Our target is acylphosphatase: MVCHYLVKGRVQGVGFRWFVHREASAIGLHGWVRNTDDGEVEVVAAGEAEDLAELKEALRKGSRGSRVDAVVEHELVESEGEGLGPFQIEGAW

Our starting nanobody, numbered sequentially like the target, is: QVQLVETGGGLVQPGGSLRLSCTASGFTVSSYSMNWVRQAPGKGLEWLSLISARRGKISYADSVKGRFTISRDNAKNTLYLQMNSLQPDDTAVYFCARYFLLNPYDDESGDPHWGQGTQVTVSS

This is the structural model for those sequences.
């Protein structure tokens, strides 16, 4: 199962990407997290539905110092999860 | 003080087997997603396998699936990699790591992400 998440709120410059990396890695998910130009955080994660649900709850809570206003979730087709490695923080975009 | 020490590398003939060990101090291996990675001469890092902190889920890179087995012994605070059917292109320095980051930000703690590595050479 592969999901895309867009996290809206005060989520950049507050350690949010490291928070997501630590949570997703601890769960054992594959995928990545990055900052968007619009001040949001984008996540793509691949794993079992139970594991993705755990990640979504962590995204809703957010890191210390963040304010999460919304988590927009979309399920992707399985082919979009092919080639995803262990969870990474993507470089600046 | 956080340390990871890899052992068990060596010279082995094609088709042979080795078991690598990674002994951790300063942290509990079961509290982290633990990884094996390798670096062949003149190449970048290649992620091989992980075992997750939560629920102990295991994944492998396609290049080693079916040949390598990751495991951990929580009582010994030790991570293992059993490597079977070794071939010359498995020759590399092998590292264990708490995190695998291709594009890392600096960590504030200064704690090492991985150990010093152990050399595996597969040659006739």
């Amino acid at each position: 199962m592969v999901c895309h998440y867009l996290v809206k709120g005060r989520v950049q410059g507050v350690g949010f990407r490291w928070f997501v990396h630590r949570e997703a890695s601890a769960i054992g998910l594959h995928g990545w997290v990055r900052n968007t130009d619009d001040g949001e955080v984008e996540v793509v994660a691949a794993g079992e539905a139970e594991d993705l649900a755990e990640l979504k709850e962590a995204l809703r809570k957010g890191s210390r110092g963040s304010r999460v206003d919304a988590v927009v979730e979309h399920e992707l087709v399985e082919s979009e999860g092919e080639g995803l490695g262990p969870f990474q923080i993507e470089g600046a975009w | 003080q956080v340390q990871l020490v890899e052992t068990g590398g060596g010279l082995v003939q094609p088709g042979g087997s080795l078991r690598l060990s990674c002994t951790a101090s300063g942290f509990t291996v079961s509290s982290y997603s633990m990884n094996w990675v390798r670096q062949a001469p003149g190449k970048g890092l290649e992620w091989l396998s992980l075992i997750s902190a939560r629920r102990g889920k295991i994944s492998y890179a396609d290049s080693v699936k079916g040949r390598f087995t990751i495991s951990r012994d929580n009582a010994k605070n030790t991570l293992y990699l059993q490597m079977n059917s070794l071939q010359p292109d498995d020759t590399a320095v092998y590292f264990c790591a708490r995190y695998f980051l291709l594009n890392p930000y600096d960590d504030e703690s200064g704690d090492p992400h991985w150990g010093q590595g152990t050399q595996v050479t597969v040659s006739s």

Every structure and binding outcome here is a computed prediction, not a measurement.

We begin with F100S in the binder, and the predicted verdict on binding is: worsened. In the parent, our best design so far, Phe100 of the CDR3 loop rests against the target's Pro86, and its backbone hydrogen bonds to Gln88. With serine, the binder has no reliable placement, probably because so small a side chain cannot replace a ring lying against proline.

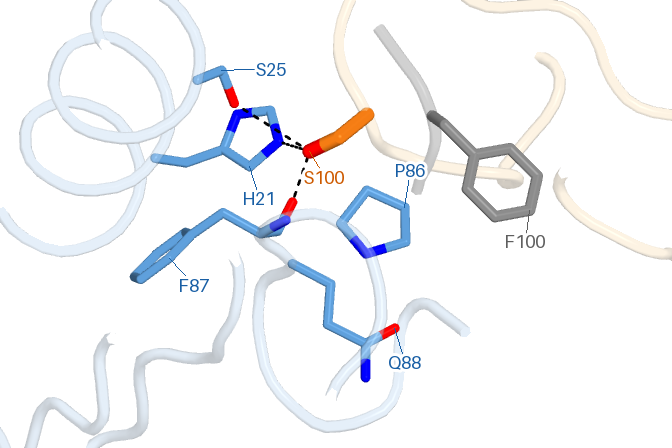
F100S, with the old side chain gray, the new one orange, and target residues including Pro86 and Gln88 blue. These views use one predicted model apiece and draw its polar contacts as dashes; a bond that most other predictions lack is treated as absent in the text.

Given R54W, the design is expected to fall short of the parent. Arg54, in CDR2, forms salt bridges with the target's Glu23 and Glu54, lies against Ala26 and Ile27, and shares a backbone hydrogen bond with Ala26. The tryptophan version has no trustworthy pose, but lost charge and added bulk are both plausible causes.

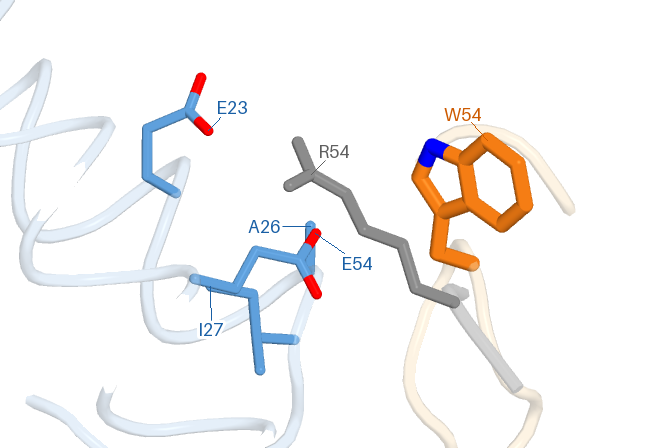
R54W beside the target's Glu23, Ala26, Ile27 and Glu54.

S52Y with Y99L: a worse binder, by prediction. Ser52 in CDR2 only grazes the target from Ser25 to Gly28, while Tyr99 in CDR3 leans on the target's His21 and hydrogen bonds to Arg22. Tyrosine might crowd position 52, and leucine lacks a hydroxyl, but the new arrangement is uncertain and we cannot separate the swaps.

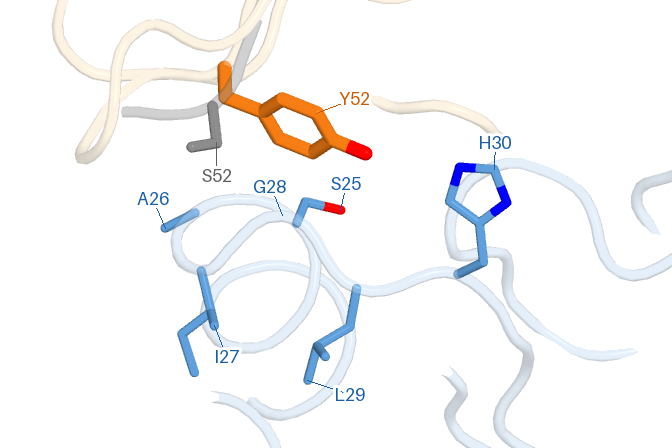
S52Y beside the target stretch from Ser25 to His30.

Due to L102K, the modelled interaction is undermined. Leu102, in CDR3, lies against the target's Gln88 and hydrogen bonds to it through the backbone. Lysine could in principle keep that bond, so perhaps its flexible, charged side chain fits less well. No dependable structure emerges to tell us.

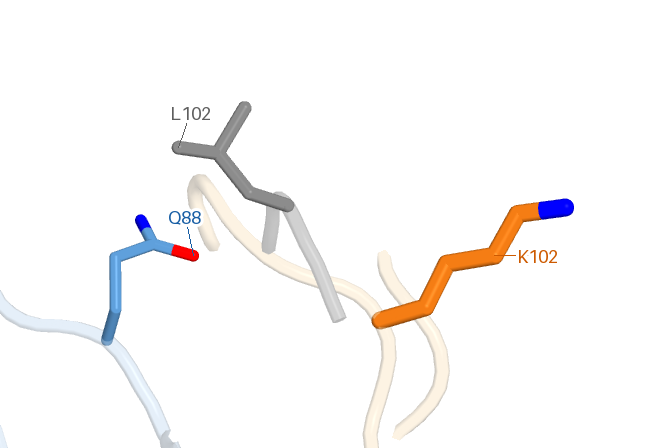
L102K laid onto the parent's pose, next to the target's Gln88.

S52R yields a binder predicted to grip the target less firmly than the parent. Here the binder's Ser52 changes alone, and the docking becomes uncertain. Although serine hardly meets the target, it may occupy a space too tight for arginine.

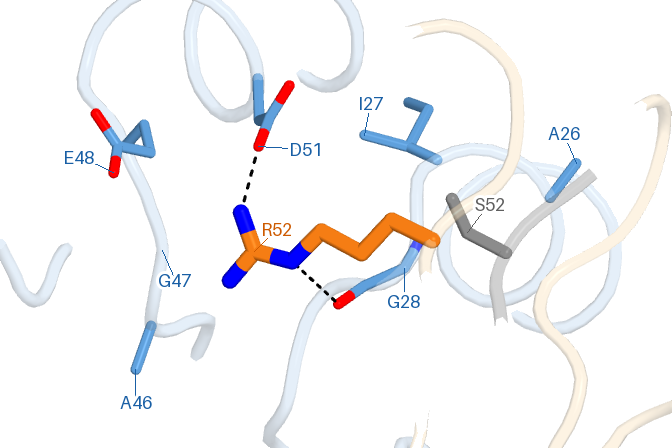
S52R with target residues including Ile27, Gly28, Glu48 and Asp51.

Should F100Q be adopted, we expect the target to be held more weakly. Glutamine is longer than the serine we saw here, yet it too leaves the pose unresolved. Apparently a polar amide is a poor substitute for the ring against the target's Pro86.

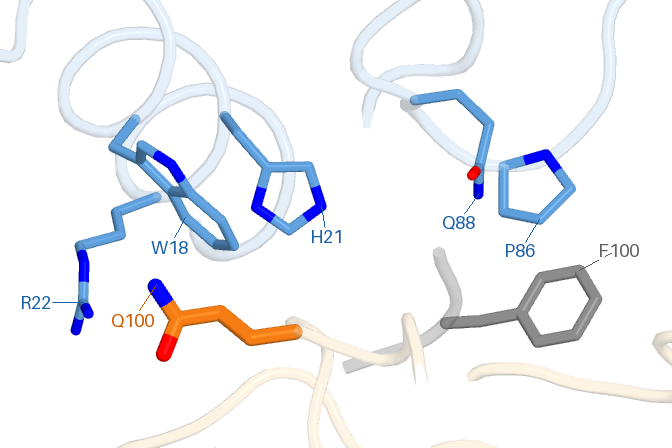
F100Q laid onto the parent's pose, near the target's His21, Pro86 and Gln88.

For K57R, the predicted verdict is: greatly improved. Lys57, in CDR2, forms salt bridges with the target's Glu48 and Asp51. Arginine keeps Asp51 and trades Glu48, in a loop, for Glu50, in a helix. The binder's Ser52 also gains a hydrogen bond to the backbone of the target's Ile27. The charge is unchanged, so the benefit probably comes from geometry, with arginine's broad guanidinium group spanning neighboring acids. This design becomes the parent.

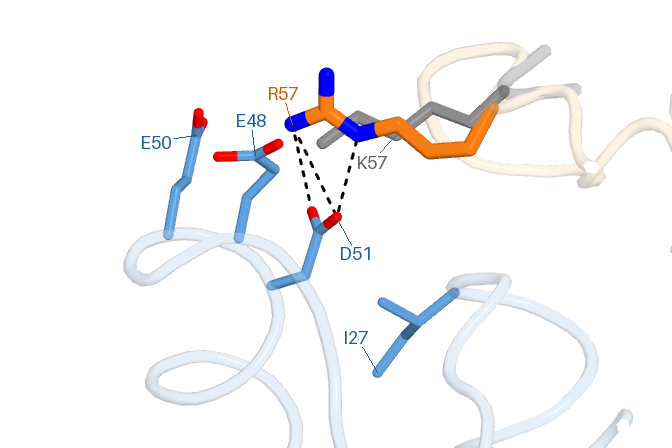
K57R among the target's Ile27, Glu48, Glu50 and Asp51.

Given L50F and A53F, both in CDR2, the design is expected to bind less well than the parent. Leu50 only skims the target's Gly28, His30 and Pro86, whereas phenylalanine presses against them. Phe53 keeps alanine's contacts with the target's Ala26, and the binder's Tyr99 gains packing against the target's Trp18. These contacts don't explain the loss: more touching need not mean a better design.

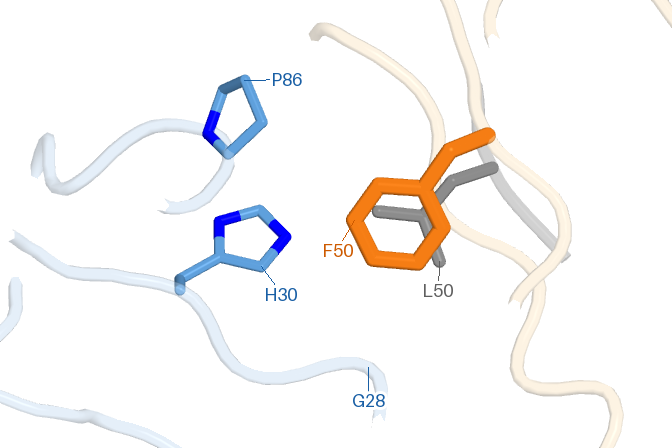
L50F facing the target's Gly28, His30 and Pro86.

S33T: a better binder, as computed. Ser33, in CDR1, sits against the target's Ser25 and hydrogen bonds to its backbone. Threonine does the same and also bonds to the backbone of Ala26. Its extra methyl group may hold the hydroxyl in a useful orientation toward this helix. We carry S33T forward alongside K57R.

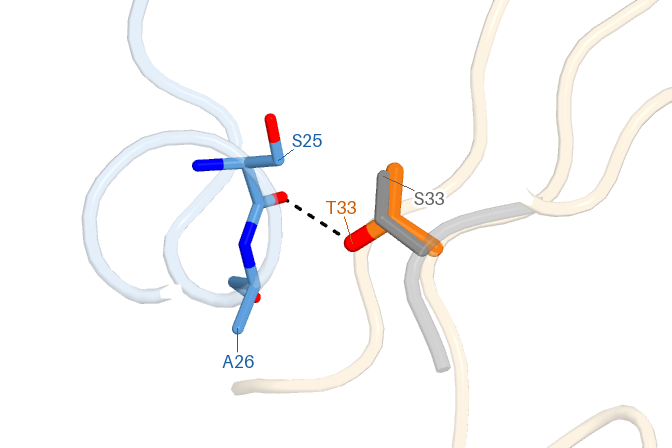
S33T beside the target's Ser25 and Ala26.

Due to R54Y and R57Y together, the predicted interaction is severely undermined. The binder's Arg54 pairs with the target's Glu23 and Glu54, and its Arg57 with Glu50 and Asp51. Neutral tyrosines cannot form those salt bridges, which probably explains why no convincing complex appears.

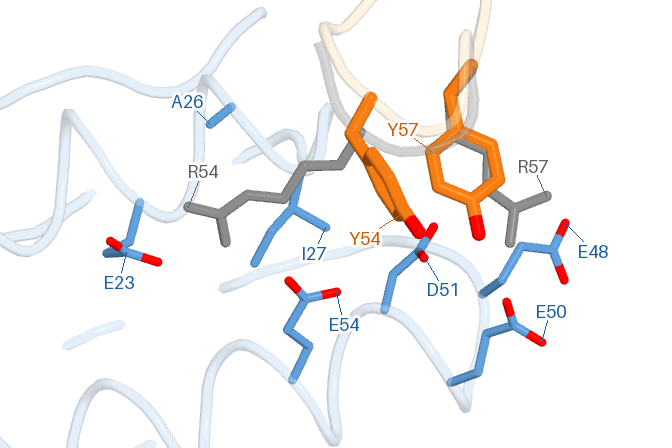
R54Y and R57Y laid onto the parent's pose, near the target's Glu23, Glu50, Asp51 and Glu54.

R57Y alone yields a binder expected to grip far less firmly than the parent, again without a settled pose. So replacing Arg57 is enough for a large loss, even with Arg54 intact. The target's Glu50 and Asp51 seem to need a positive partner.

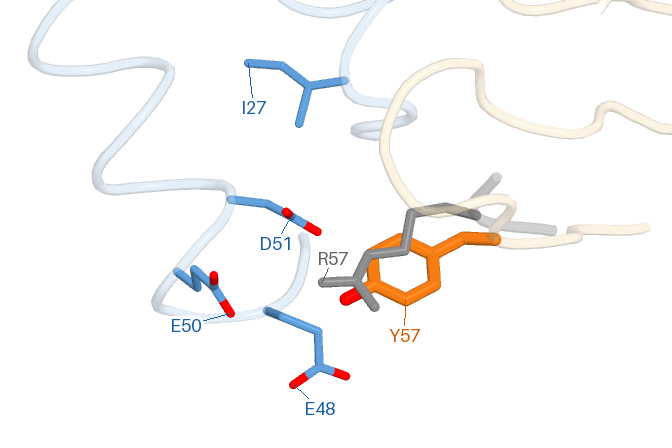
R57Y near the target's Ile27, Glu48, Glu50 and Asp51.

Should we adopt F100D and Y105I, both in CDR3, the predicted hold on the target weakens. Asp100 gives up the target's Pro86 and Gln88 and merely brushes His21. Position 105 makes only glancing contact, with the target's Ala92 before and Trp18 after. The binder's Leu101 also loses its packing against Trp18, His21 and Ile89, suggesting that the pair of swaps disturbs the wider loop.

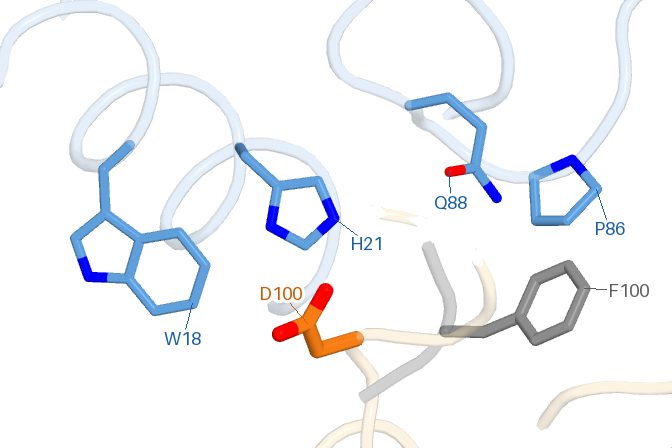
F100D with the target's Trp18, His21, Pro86 and Gln88.

For A53V with L101H, the computed binding verdict is: worsened. Val53 still touches the target's Ala26 but loses alanine's backbone hydrogen bond to it. His101 leaves the patch that leucine covers, the target's Trp18, His21 and Ile89, and lies against Trp93 instead. Either loss could be responsible.

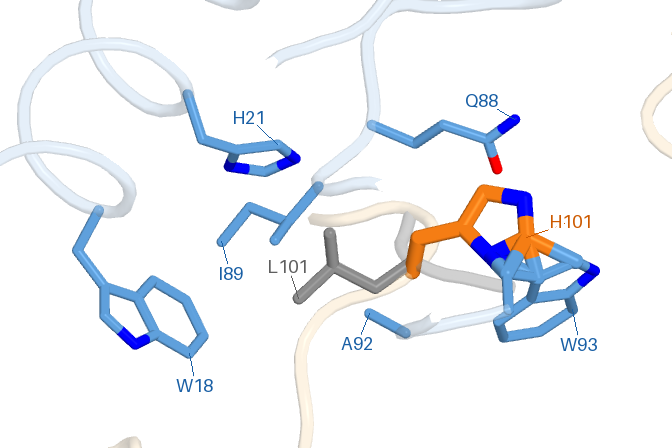
L101H with target residues including Trp18, His21, Ile89 and Trp93.

Given T33L, the design is expected to fall far short of the parent. Leucine has no hydroxyl to continue Thr33's hydrogen bonds to the target backbone at Ser25 and Ala26, and the binder can no longer be placed with confidence. Both serine and threonine are accommodated, so this position probably needs something small and polar.

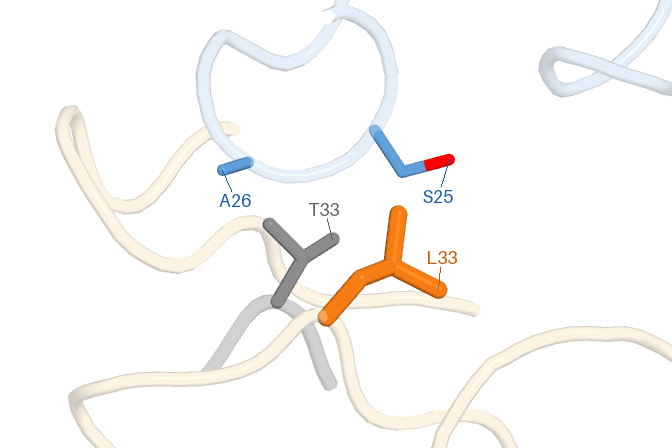
T33L beside the target's Ser25 and Ala26.

F100T: a worse binder in the prediction. Threonine only just reaches the target's His21, Pro86 and Phe87, and the backbone hydrogen bonds from binder positions 100 and 102 to Gln88 both disappear. Phenylalanine may therefore do two jobs, covering Pro86 and holding the CDR3 backbone where it can bond.

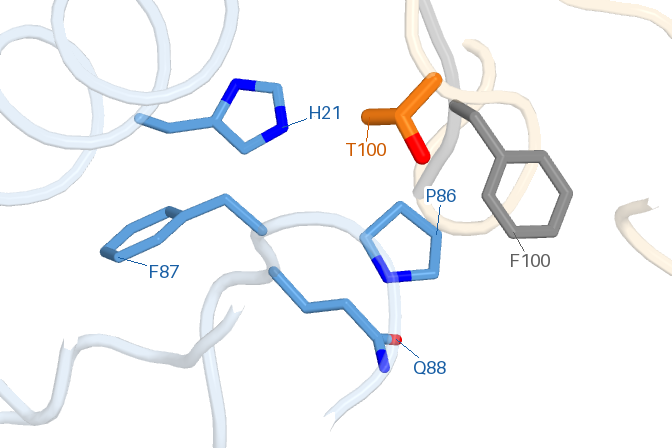
F100T near the target's His21, Pro86, Phe87 and Gln88.

Due to A53E and R55H, both in CDR2, the modelled interaction is reinforced. Glu53 keeps alanine's packing and backbone bond with the target's Ala26. Arg55 has salt bridges to the target's Glu50, Asp51 and Glu54, while His55 offers just a hydrogen bond to Glu54. Elsewhere, the binder's Tyr99 gains packing against the target's Arg22, and its Asp106 against Trp18.

Why might giving up salt bridges help? The binder's Arg54 and Arg57 already serve those acids, so the swaps may relieve a crowding of positive charge. Neither is tested alone, and both go forward into the new parent.

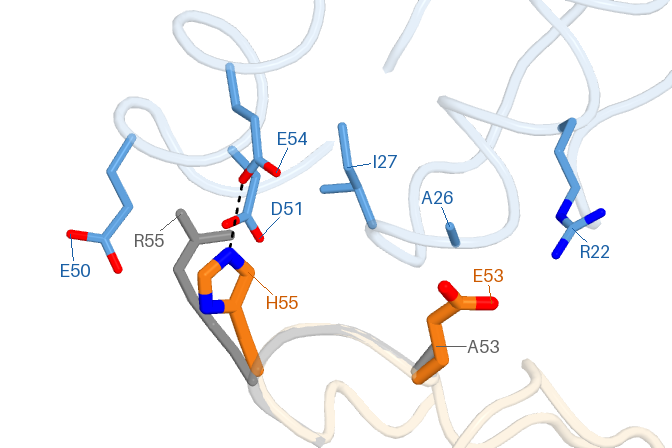
R55H and A53E with target residues including Arg22, Ala26, Glu50 and Glu54.

S52G with R54K yields a binder predicted to grip less firmly than that parent. Glycine loses Ser52's hydrogen bond to the backbone of the target's Ile27, while Lys54 retains all of arginine's partners. The binder's His55 gains contact with Ile27, but its Asp106 comes away from Trp18. The missing hydroxyl is a tempting explanation, though lysine may also contribute.

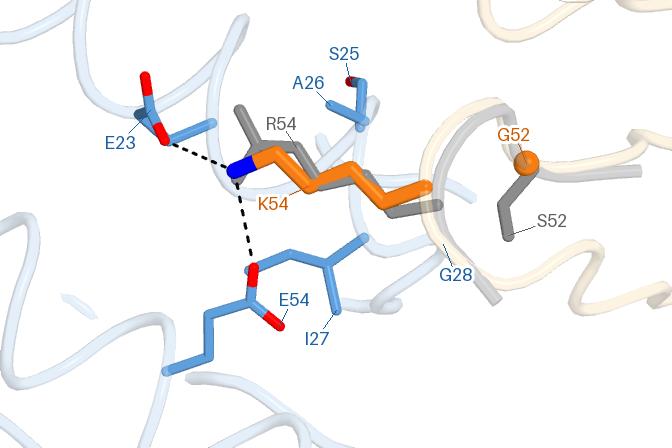
R54K and S52G with target residues including Glu23, Ala26, Ile27 and Glu54.

The best design of the series thus carries S33T, A53E, R55H and K57R. It has a confidently modelled interface and is predicted to bind far better than the start: QVQLVETGGGLVQPGGSLRLSCTASGFTVSSYTMNWVRQAPGKGLEWLSLISERHGRISYADSVKGRFTISRDNAKNTLYLQMNSLQPDDTAVYFCARYFLLNPYDDESGDPHWGQGTQVTVSS

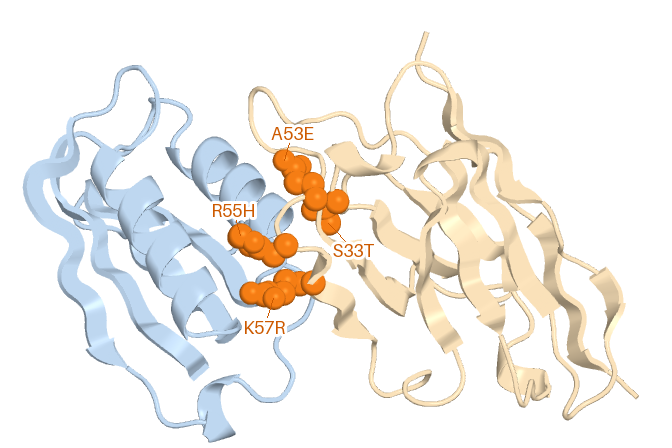
The whole final complex, with the target pale blue, the binder pale orange, and side chains that differ from the start as orange spheres.

So what does this target want? At its acidic patch, the predictions favor well-placed positive charges: binder Arg54 facing Glu23 and Glu54, and binder Arg57 facing Glu50 and Asp51. More charge is not automatically better, since the binder's Glu53 and His55 are preferred, as a pair, to alanine and arginine. Along the target backbone from Ser25 to Ile27, small hydroxyl side chains are favored, namely the binder's Thr33 and Ser52.

From CDR3, the predictions favor hydrophobic side chains: Phe100 against the target's Pro86, Leu101 against Trp18, His21 and Ile89, and Leu102 against Gln88, which also takes hydrogen bonds from the loop's backbone. They argue against bulk at binder positions 33 and 52, aromatic rings in place of Arg54 or Arg57, and polar or charged replacements for Phe100 or Leu102.